# Designing a minibinder against a Cupriavidus glyoxalase-family protein

The target was the glyoxalase/bleomycin resistance protein/dioxygenase from Cupriavidus basilensis.

Target sequence: MEESMGEPFRYRELGYAALTVADLERSISFYRDLIGLELTGRTDGMAFMRCSSDHHNLVLYQGADPGLRRVAFELESRLEVDKAYRHFESRGLQPVEVECEECKALNQGRTFRVKEPASGLTFEFYAEVIQMIRPFTSSLDENRKTWPCSYWRKLV

Starting binder: SLFELFREVAERSREFVTLAGQIGEYLPPDIPPEAKELGRKVLEAMEEGDYEKAVEYAEELLRVLSR

Backbone model:
């Protein structure tokens, strides 16, 4: 990670994206069997997929309007989430706290979201995503027990 | 600026994710070897952080699966 030029908070990486998909089972099959992500868990209407030790790097929601739901950035700590919240608040961007119940359902710690005014994109900032004890294993390469996942890390 | 960085990341992620969703709709029961190889190349490009290359491979994958 490169040294920041006075950033108001420290971030670790782009942690995950959330999608709304029309056919959850087909999307799970695509991401697992063709792209090689691992299914970490699923609930009614949701699936969590990973390509790292994080609980999720992709979250799928079953829904009628497919598309990008949000992009989420993992910060280094809960303290950094506090700093980021205050930063966006001071800029008039009206960050919205995610309730503890939803954070638990996402298997992560403190979380807030902010809608970027020009684009309407929902950004999420969080910390302390659950780390999986079992190493990531891709279905595409059974000889590969663990490999670095840079899908989200290049941005740091 | 920090927002410009996050916006660029979000736009690149959106482009890839949209393509991946489209590819998922065309998945056959038996995935051809060419499609598996392209999927591997998409993953390699993502591991390297080369999102432009990942999108290019995903577009080719969609063409192969939709023929």
């Amino acid at each position: 990670m490169e040294e920041s030029m006075g950033e108001p908070f420290r971030y670790r990486e782009l942690g995950y994206a959330a999608l709304t998909v029309a056919d959850l089972e087909r999307s799970i099959s695509f991401y697992r069997d063709l792209i090689g992500l691992e299914l970490t868990g699923r609930t009614d209407g949701m699936a969590f997929m990973r390509c790292s030790s994080d609980h999720h790097n992709l979250v799928l929601y079953q829904g009628a309007d497919p598309g990008l739901r949000r992009v989420a950035f993992e910060l280094e700590s809960r303290l950094e989430v506090d700093k980021a919240y205050r930063h966006f608040e001071s800029r008039g961007l009206q960050p919205v706290e995610v309730e503890c119940e939803e954070c638990k359902a996402l298997n992560q710690g403190r979380t807030f979201r902010v809608k970027e005014p020009a684009s309407g994109l929902t950004f999420e900032f969080y910390a302390e995503v659950i780390q999986m004890i079992r190493p990531f294993t891709s279905s595409l390469d059974e000889n590969r027990k663990t490999w670095p996942c840079s899908y989200w890390r290049k941005l740091v | 600026s920090l927002f410009e960085l996050f916006r660029e990341v979000a736009e690149r992620s959106r482009e890839f994710v949209t393509l991946a969703g489209q590819i998922g709709e065309y998945l056959p029961p038996d995935i051809p070897p060419e499609a598996k190889e392209l999927g591997r190349k998409v993953l390699e490009a993502m591991e390297e952080g080369d999102y432009e290359k990942a999108v290019e491979y995903a577009e080719e994958l969609l063409r192969v699966l939709s023929r």

Every gain, loss and neutral result below, like every structure, was estimated by computation rather than measured.

1. Mutating Tyr51 to Glu, in the binder's third helix, was computed to be unfavorable. The swap replaced an aromatic ring with a negative charge, but neither version could be placed reliably on the target, so no contacts explained the result. The starting binder remained the template, the design on which the next candidate was built.

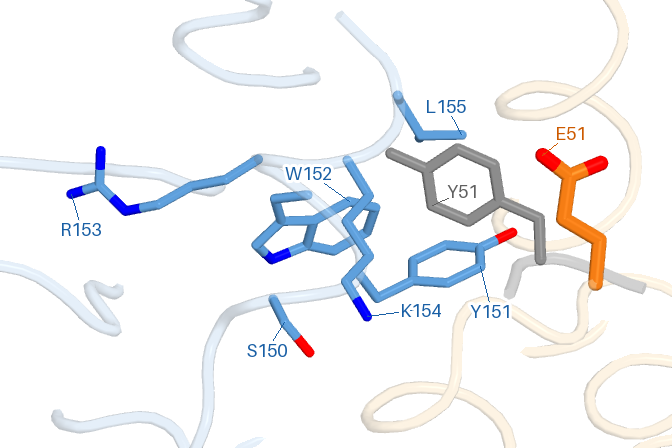
Binder Tyr51 to Glu, with the old side chain in gray, the new one in orange and target residues, including Tyr151, Trp152 and Arg153, in blue. These views use one predicted model apiece and draw its polar contacts as dashes; only those that persist from model to model count as bonds in the text.

2. Phe6 to Ala, in the first helix, made the design more likely to bind, by the model. The binder now settled into a defined position, with Ala6 against target Phe123. The large ring may have kept the helix from seating where a methyl group could fit. This candidate became the template.

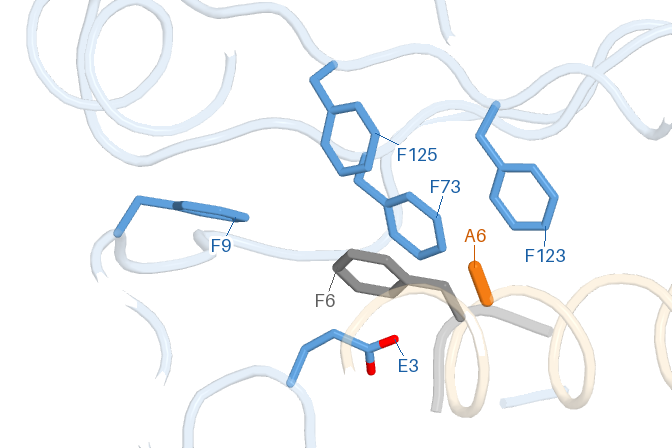
Binder Phe6 to Ala, among target Phe9, Phe73, Phe123 and Phe125.

3. Val17 to Ser, further along the first helix, was computed to be unfavorable and was dropped. Valine had rested against target Leu19, and with serine the binder's placement became uncertain again. A small hydroxyl-bearing side chain was probably a poor partner for that greasy surface.

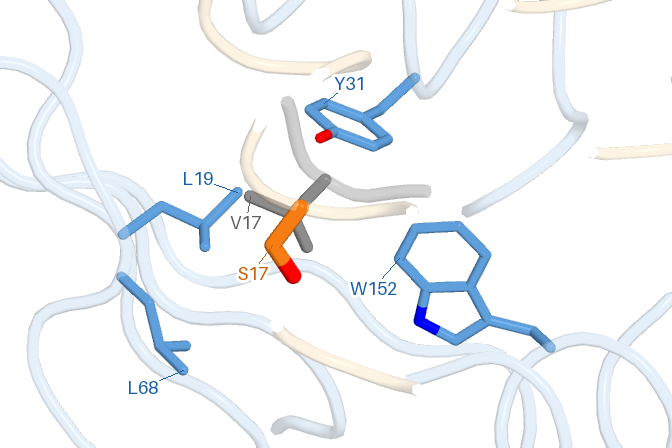
Binder Val17 to Ser, with target Leu19, Tyr31, Leu68 and Trp152.

4. Ala20 to Trp in the first helix, paired with Val42 to Tyr in the second, left the candidate far less likely to bind, by the model. Ala20 had nestled against target Phe30 and Tyr31, while Val42 had no consistent partner on the target. With both rings added, no dependable binding arrangement emerged. Crowding was a plausible cause, though either mutation could have been responsible, and neither was kept.

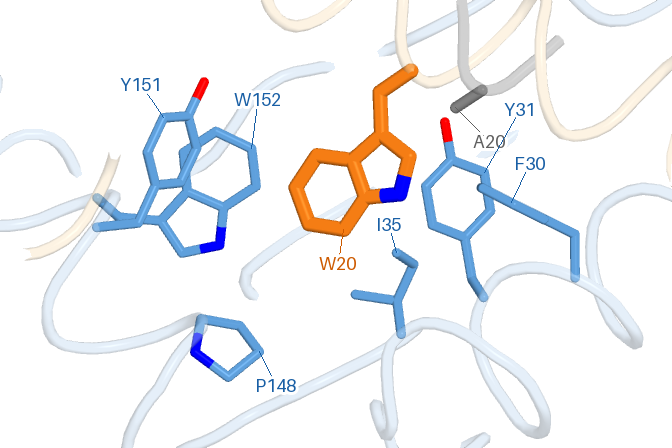
Binder Ala20 to Trp, with target residues including Phe30, Tyr31 and Ile35.

5. Arg12 to Glu and Glu25 to Gln, both in the first helix, were together computed to be unfavorable. Position 12 made no lasting contact with the target in either form, and position 25 only grazed target Arg26 before and after. Elsewhere, binder Val9 picked up target Leu155 and binder Tyr51 picked up target Tyr151. The contacts did not account for the decline, and the template stood.

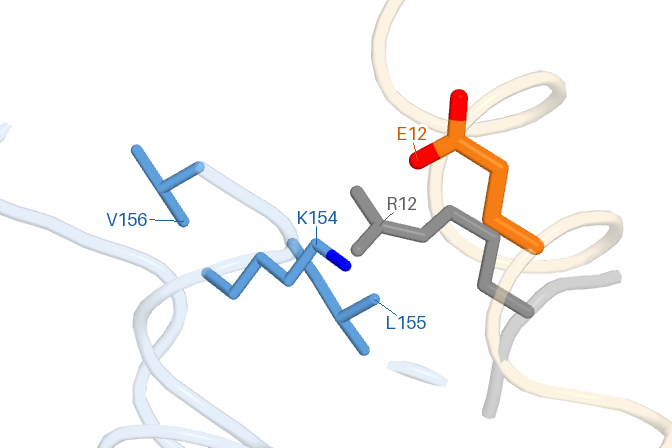
Binder Arg12 to Glu, with target Lys154, Leu155 and Val156.

6. Leu2 to Phe with Ala20 to Ile, again in the first helix, was computed to be strongly unfavorable and was discarded. Leu2 had leaned on target Phe125, and Ala20 on target Phe30 and Tyr31, but the mutant could not be positioned with confidence. Both candidates that enlarged Ala20 had now fared badly, suggesting limited room there, although each carried a second mutation.

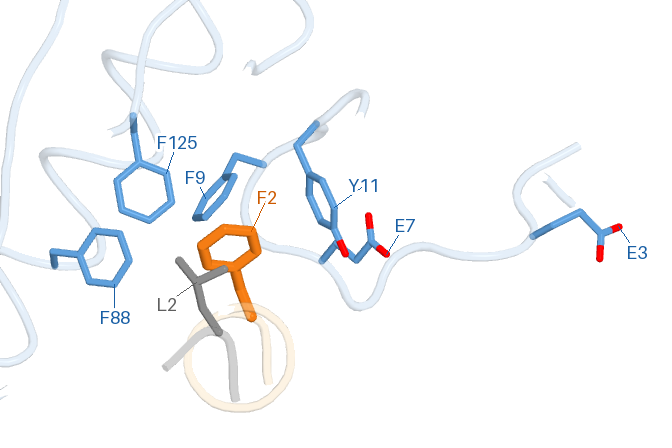
Binder Leu2 to Phe, with target residues including Phe9, Tyr11, Phe88 and Phe125.

7. With Leu5 to Tyr in the first helix, the design was about as likely to bind as the template, by the model. Leucine had only brushed target Glu2, whereas tyrosine lay against target Tyr11 and Phe73. The added aromatic contact brought no clear predicted benefit, and Leu5 stayed.

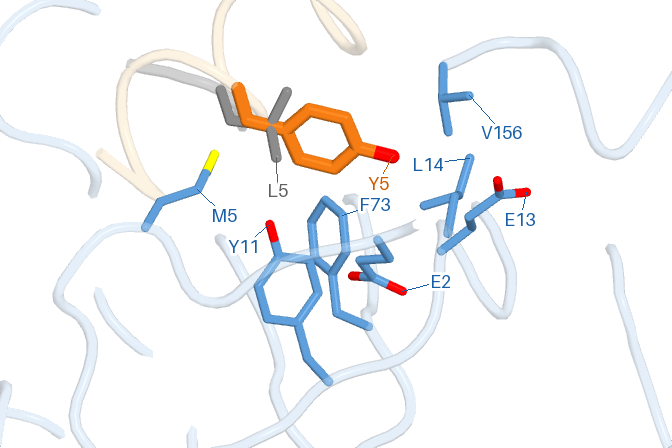
Binder Leu5 to Tyr, with target residues including Glu2, Tyr11 and Phe73.

8. Gly24 to Glu, near the end of the first helix, was computed to be strongly favorable. Glycine, having no side chain, had made only glancing contact with target Arg26 and Phe30. Glutamate lay against both, as well as target Ser27, with which it formed a hydrogen bond. The binder also shifted, bringing its Ser13 onto target Leu68. A carboxylate beside a hydroxyl and a positively charged arginine probably helped anchor this end of the helix. The mutation joined the template.

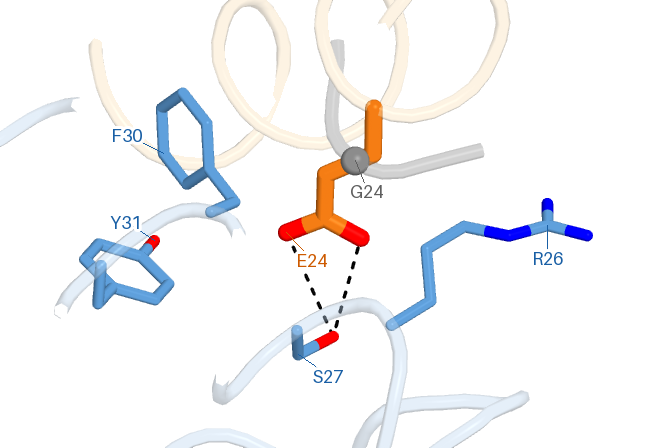
Binder Gly24 to Glu, with target Arg26, Ser27, Phe30 and Tyr31.

9. Leu65 to Tyr, late in the third helix, made binding less likely, by the model. Both side chains merely skimmed target Leu34, so the larger ring added little there, though binder Leu43 gained contact with target Phe136. Nothing in these contacts explained the setback, and leucine was retained.

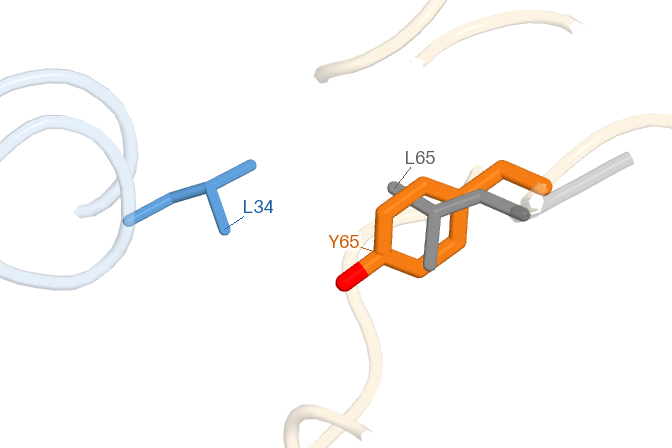
Binder Leu65 to Tyr, with target Leu34.

10. Phe3 to Leu in the first helix and Leu27 to Ser in the following loop were computed to be strongly unfavorable as a pair. Phe3 had spanned target Phe88, Leu93, Glu116 and Phe123, of which leucine reached only the phenylalanines. Leu27 had covered target Ser29, Phe30 and Leu34, and serine held on to none of them. Binder Ile31 also lost target Asp33, while binder Glu47 gained target Cys51. Reduced hydrophobic coverage was the likely cost, but it could not be assigned to one site. The template was unchanged.

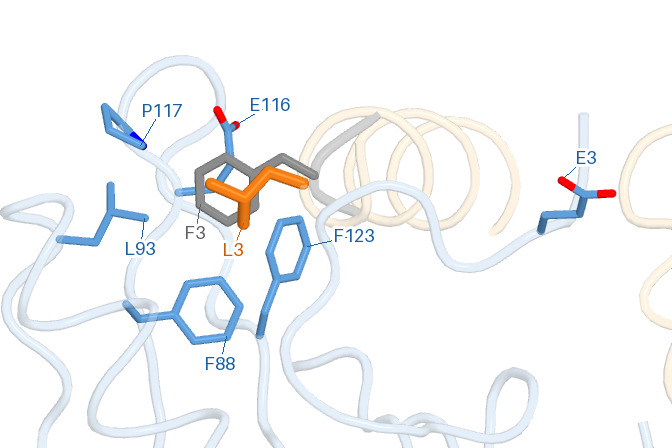
Binder Phe3 to Leu, with target residues including Phe88, Leu93, Glu116 and Phe123.

11. Ser1 to Leu at the N-terminus, Arg7 to His in the first helix and Leu27 to Tyr in the loop gave a candidate far less likely to bind, by the model. Ser1 had lightly touched target Met1 and Ser4, and Arg7 target Glu116 and Phe123, while Leu27 sat more firmly on target Ser29, Phe30 and Leu34. The mutant had no reliable placement and was set aside. Losing Leu27 was again a suspect, though the other mutations could have mattered too.

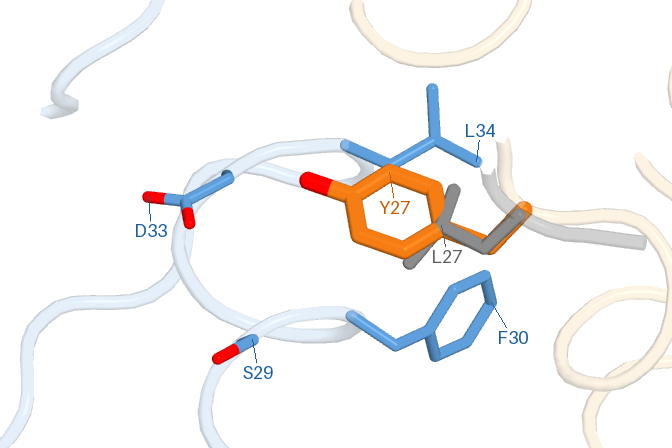
Binder Leu27 to Tyr, with target Ser29, Phe30, Asp33 and Leu34.

12. Ala10 to Gly in the first helix, combined with Glu47 to Arg in the second, made the design far more likely to bind, by the model. Ala10 had pressed on target Leu121, whereas glycine only grazed it, along with target Leu68 and Val71. Glu47 had rested on target Pro148. Arginine instead hydrogen-bonded to the backbone of target Cys51 and lay against that residue, Phe136 and Trp147. Binder Met46 gained target Leu37, while binder Leu27 and Ile31 lost target Leu34 and Asp33, respectively. Arginine's reach and hydrogen-bond donors offered a plausible explanation, but the glycine may also have contributed. Both entered the template.

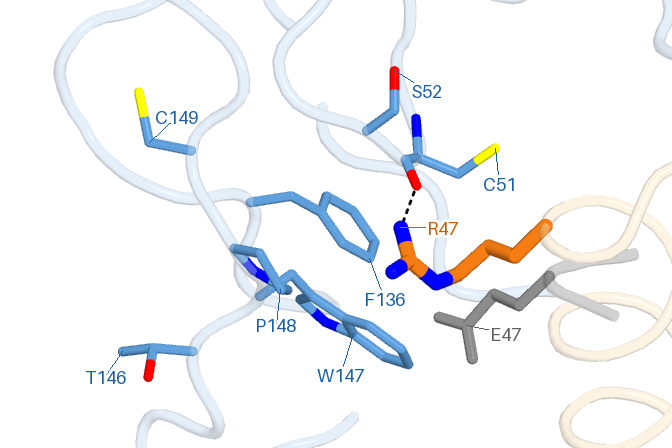
Binder Glu47 to Arg, with target residues including Cys51, Phe136, Trp147 and Pro148.

13. Ser1 to Ala and Leu2 to Phe at the binder's N-terminal end, plus Ala35 to Leu in the second helix, were computed to be neutral overall. Position 1 went from no stable contact to brushing target Glu7, and position 35 still only skimmed target Leu34. Phe2 kept leucine's contacts with target Tyr11 and Phe125 and traded Met1 for Phe73 and Phe88. Binder Arg14, Leu27 and Leu43 also gained target Leu121, Leu34 and Trp147, respectively. None of the mutations was adopted, but the tolerance of Phe2 here hinted that Ile20 had been the problem in candidate 6.

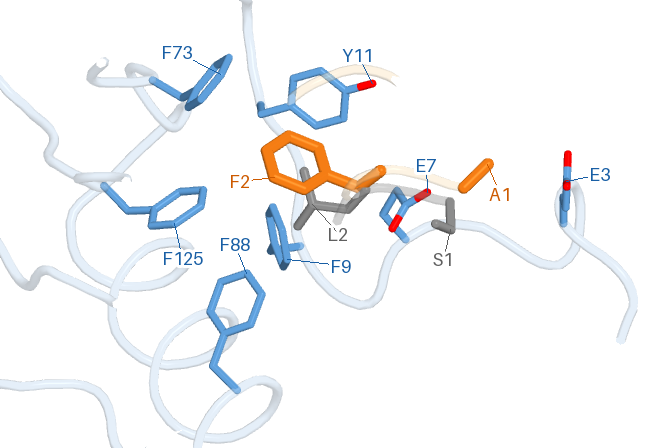
Binder Leu2 to Phe and Ser1 to Ala, with target residues including Glu7, Tyr11, Phe73, Phe88 and Phe125.

14. Leu2 to Val, on its own, left the likelihood of binding about the same, by the model. The shorter side chain met target Phe9 and Phe88 in place of Met1, Tyr11 and Phe125. Binder Phe3 gained target Val114, and binder Arg14 gained target Leu121. This aromatic patch seemed to accept hydrophobic residues of several shapes. The template kept Leu2.

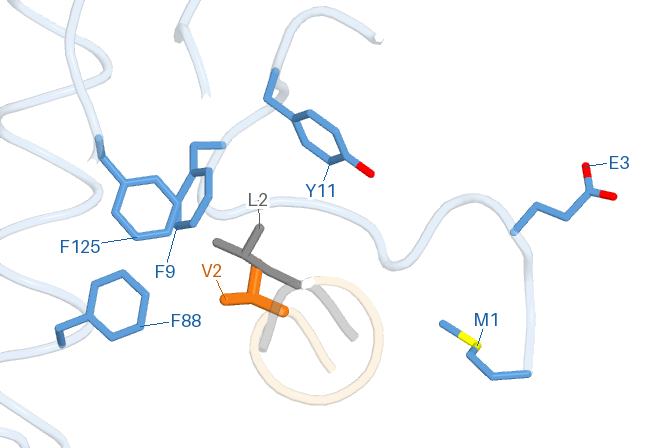
Binder Leu2 to Val, with target residues including Met1, Phe9, Tyr11, Phe88 and Phe125.

15. Arg47 to Leu, in the second helix, was computed to be unfavorable. Leucine still touched target Cys51 and Trp147, but it lost target Phe136 and could not form the hydrogen bond to the Cys51 backbone. Binder Met46 also slipped off target Leu37. This single swap suggested that arginine's length and polar tip supplied something a purely hydrophobic side chain did not. Arg47 stayed.

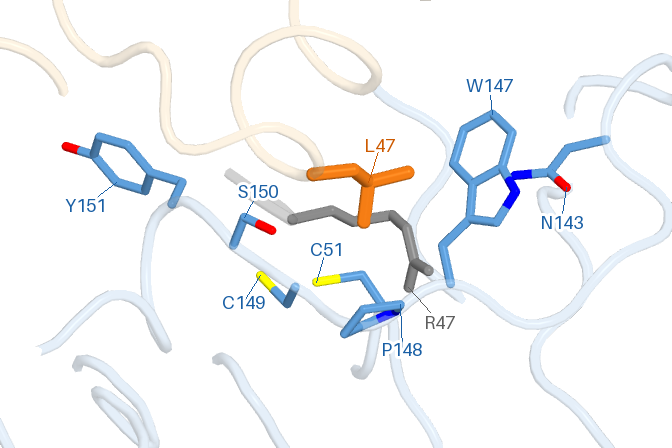
Binder Arg47 to Leu, with target residues including Cys51, Trp147 and Pro148.

16. Ser13 to Met and Gly21 to Ile in the first helix, with Ala54 to Met in the third, were computed to be favorable. Ser13 had reached only target Leu68, while methionine extended to target Leu14 and Val71 as well. Ile21 met target Pro66, where glycine had lacked a steady partner. Position 54 had no lasting target contact either way, and binder Met46 lost target Leu37. Fuller coverage of nonpolar surface probably helped, though no mutation was tested alone. All three were carried forward.

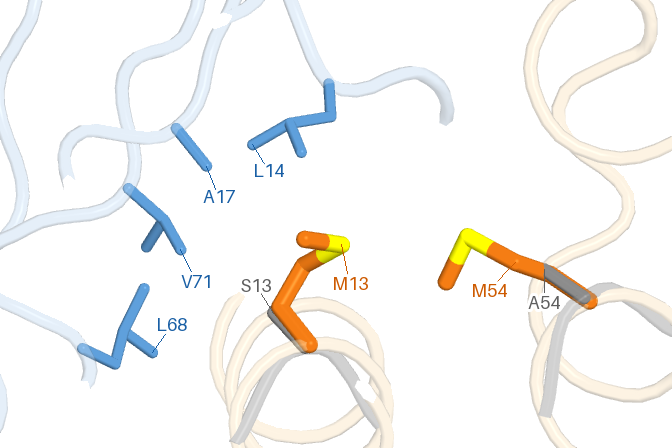
Binder Ser13 to Met and Ala54 to Met, with target Leu14, Ala17, Leu68 and Val71.

Candidate 16 was the best design overall, and far more likely to bind than the starting sequence, by the model. It had a confidently predicted interface and carried Phe6 to Ala, Ala10 to Gly, Ser13 to Met, Gly21 to Ile, Gly24 to Glu, Glu47 to Arg and Ala54 to Met.

Final binder: SLFELAREVGERMREFVTLAIQIEEYLPPDIPPEAKELGRKVLEAMREGDYEKMVEYAEELLRVLSR

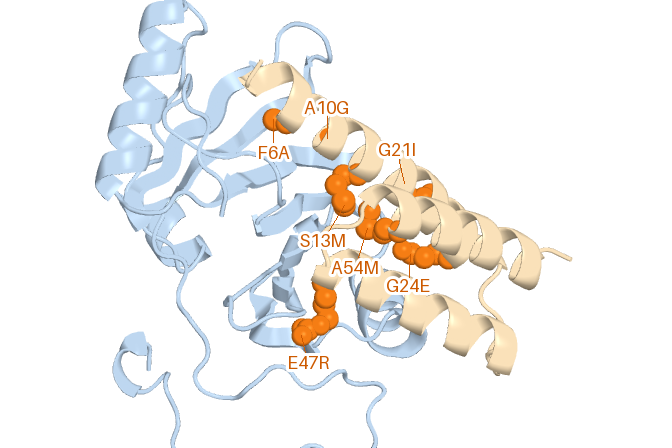
The final complex, with the target in pale blue, the binder in pale orange and side chains that differ from the start as orange spheres.

For this target, the predictions favored a binder whose first helix laid a mostly hydrophobic face across aromatic and aliphatic side chains. Binder Phe3 covered target Phe88, Leu93 and Phe123, Met13 reached target Leu14, Leu68 and Val71, Val17 sat on target Leu19, and Ile21 met target Pro66. Beyond that helix, binder Leu27 rested on target Phe30, and binder Val42, Leu43 and Met46 gathered around target Ile35. Small residues had a place too: alanine was preferred over phenylalanine at binder position 6, and probably over bulkier residues at position 20.

The predictions also favored two polar anchors, each supported by a single-mutation comparison. Binder Glu24 hydrogen-bonded to target Ser27 and, in the final design, formed a salt bridge with target Arg26. Binder Arg47 hydrogen-bonded to the backbone of target Cys51.

They disfavored serine at binder position 17, leucine at 47 and tyrosine at 65, as well as glutamate at 51, where the retained tyrosine ended up hydrogen-bonded to the backbone of target Leu14. With less certainty, they argued against shrinking Phe3 or replacing Leu27. Larger aromatic residues at binder positions 2 and 5 added contacts without a clear gain in predicted binding.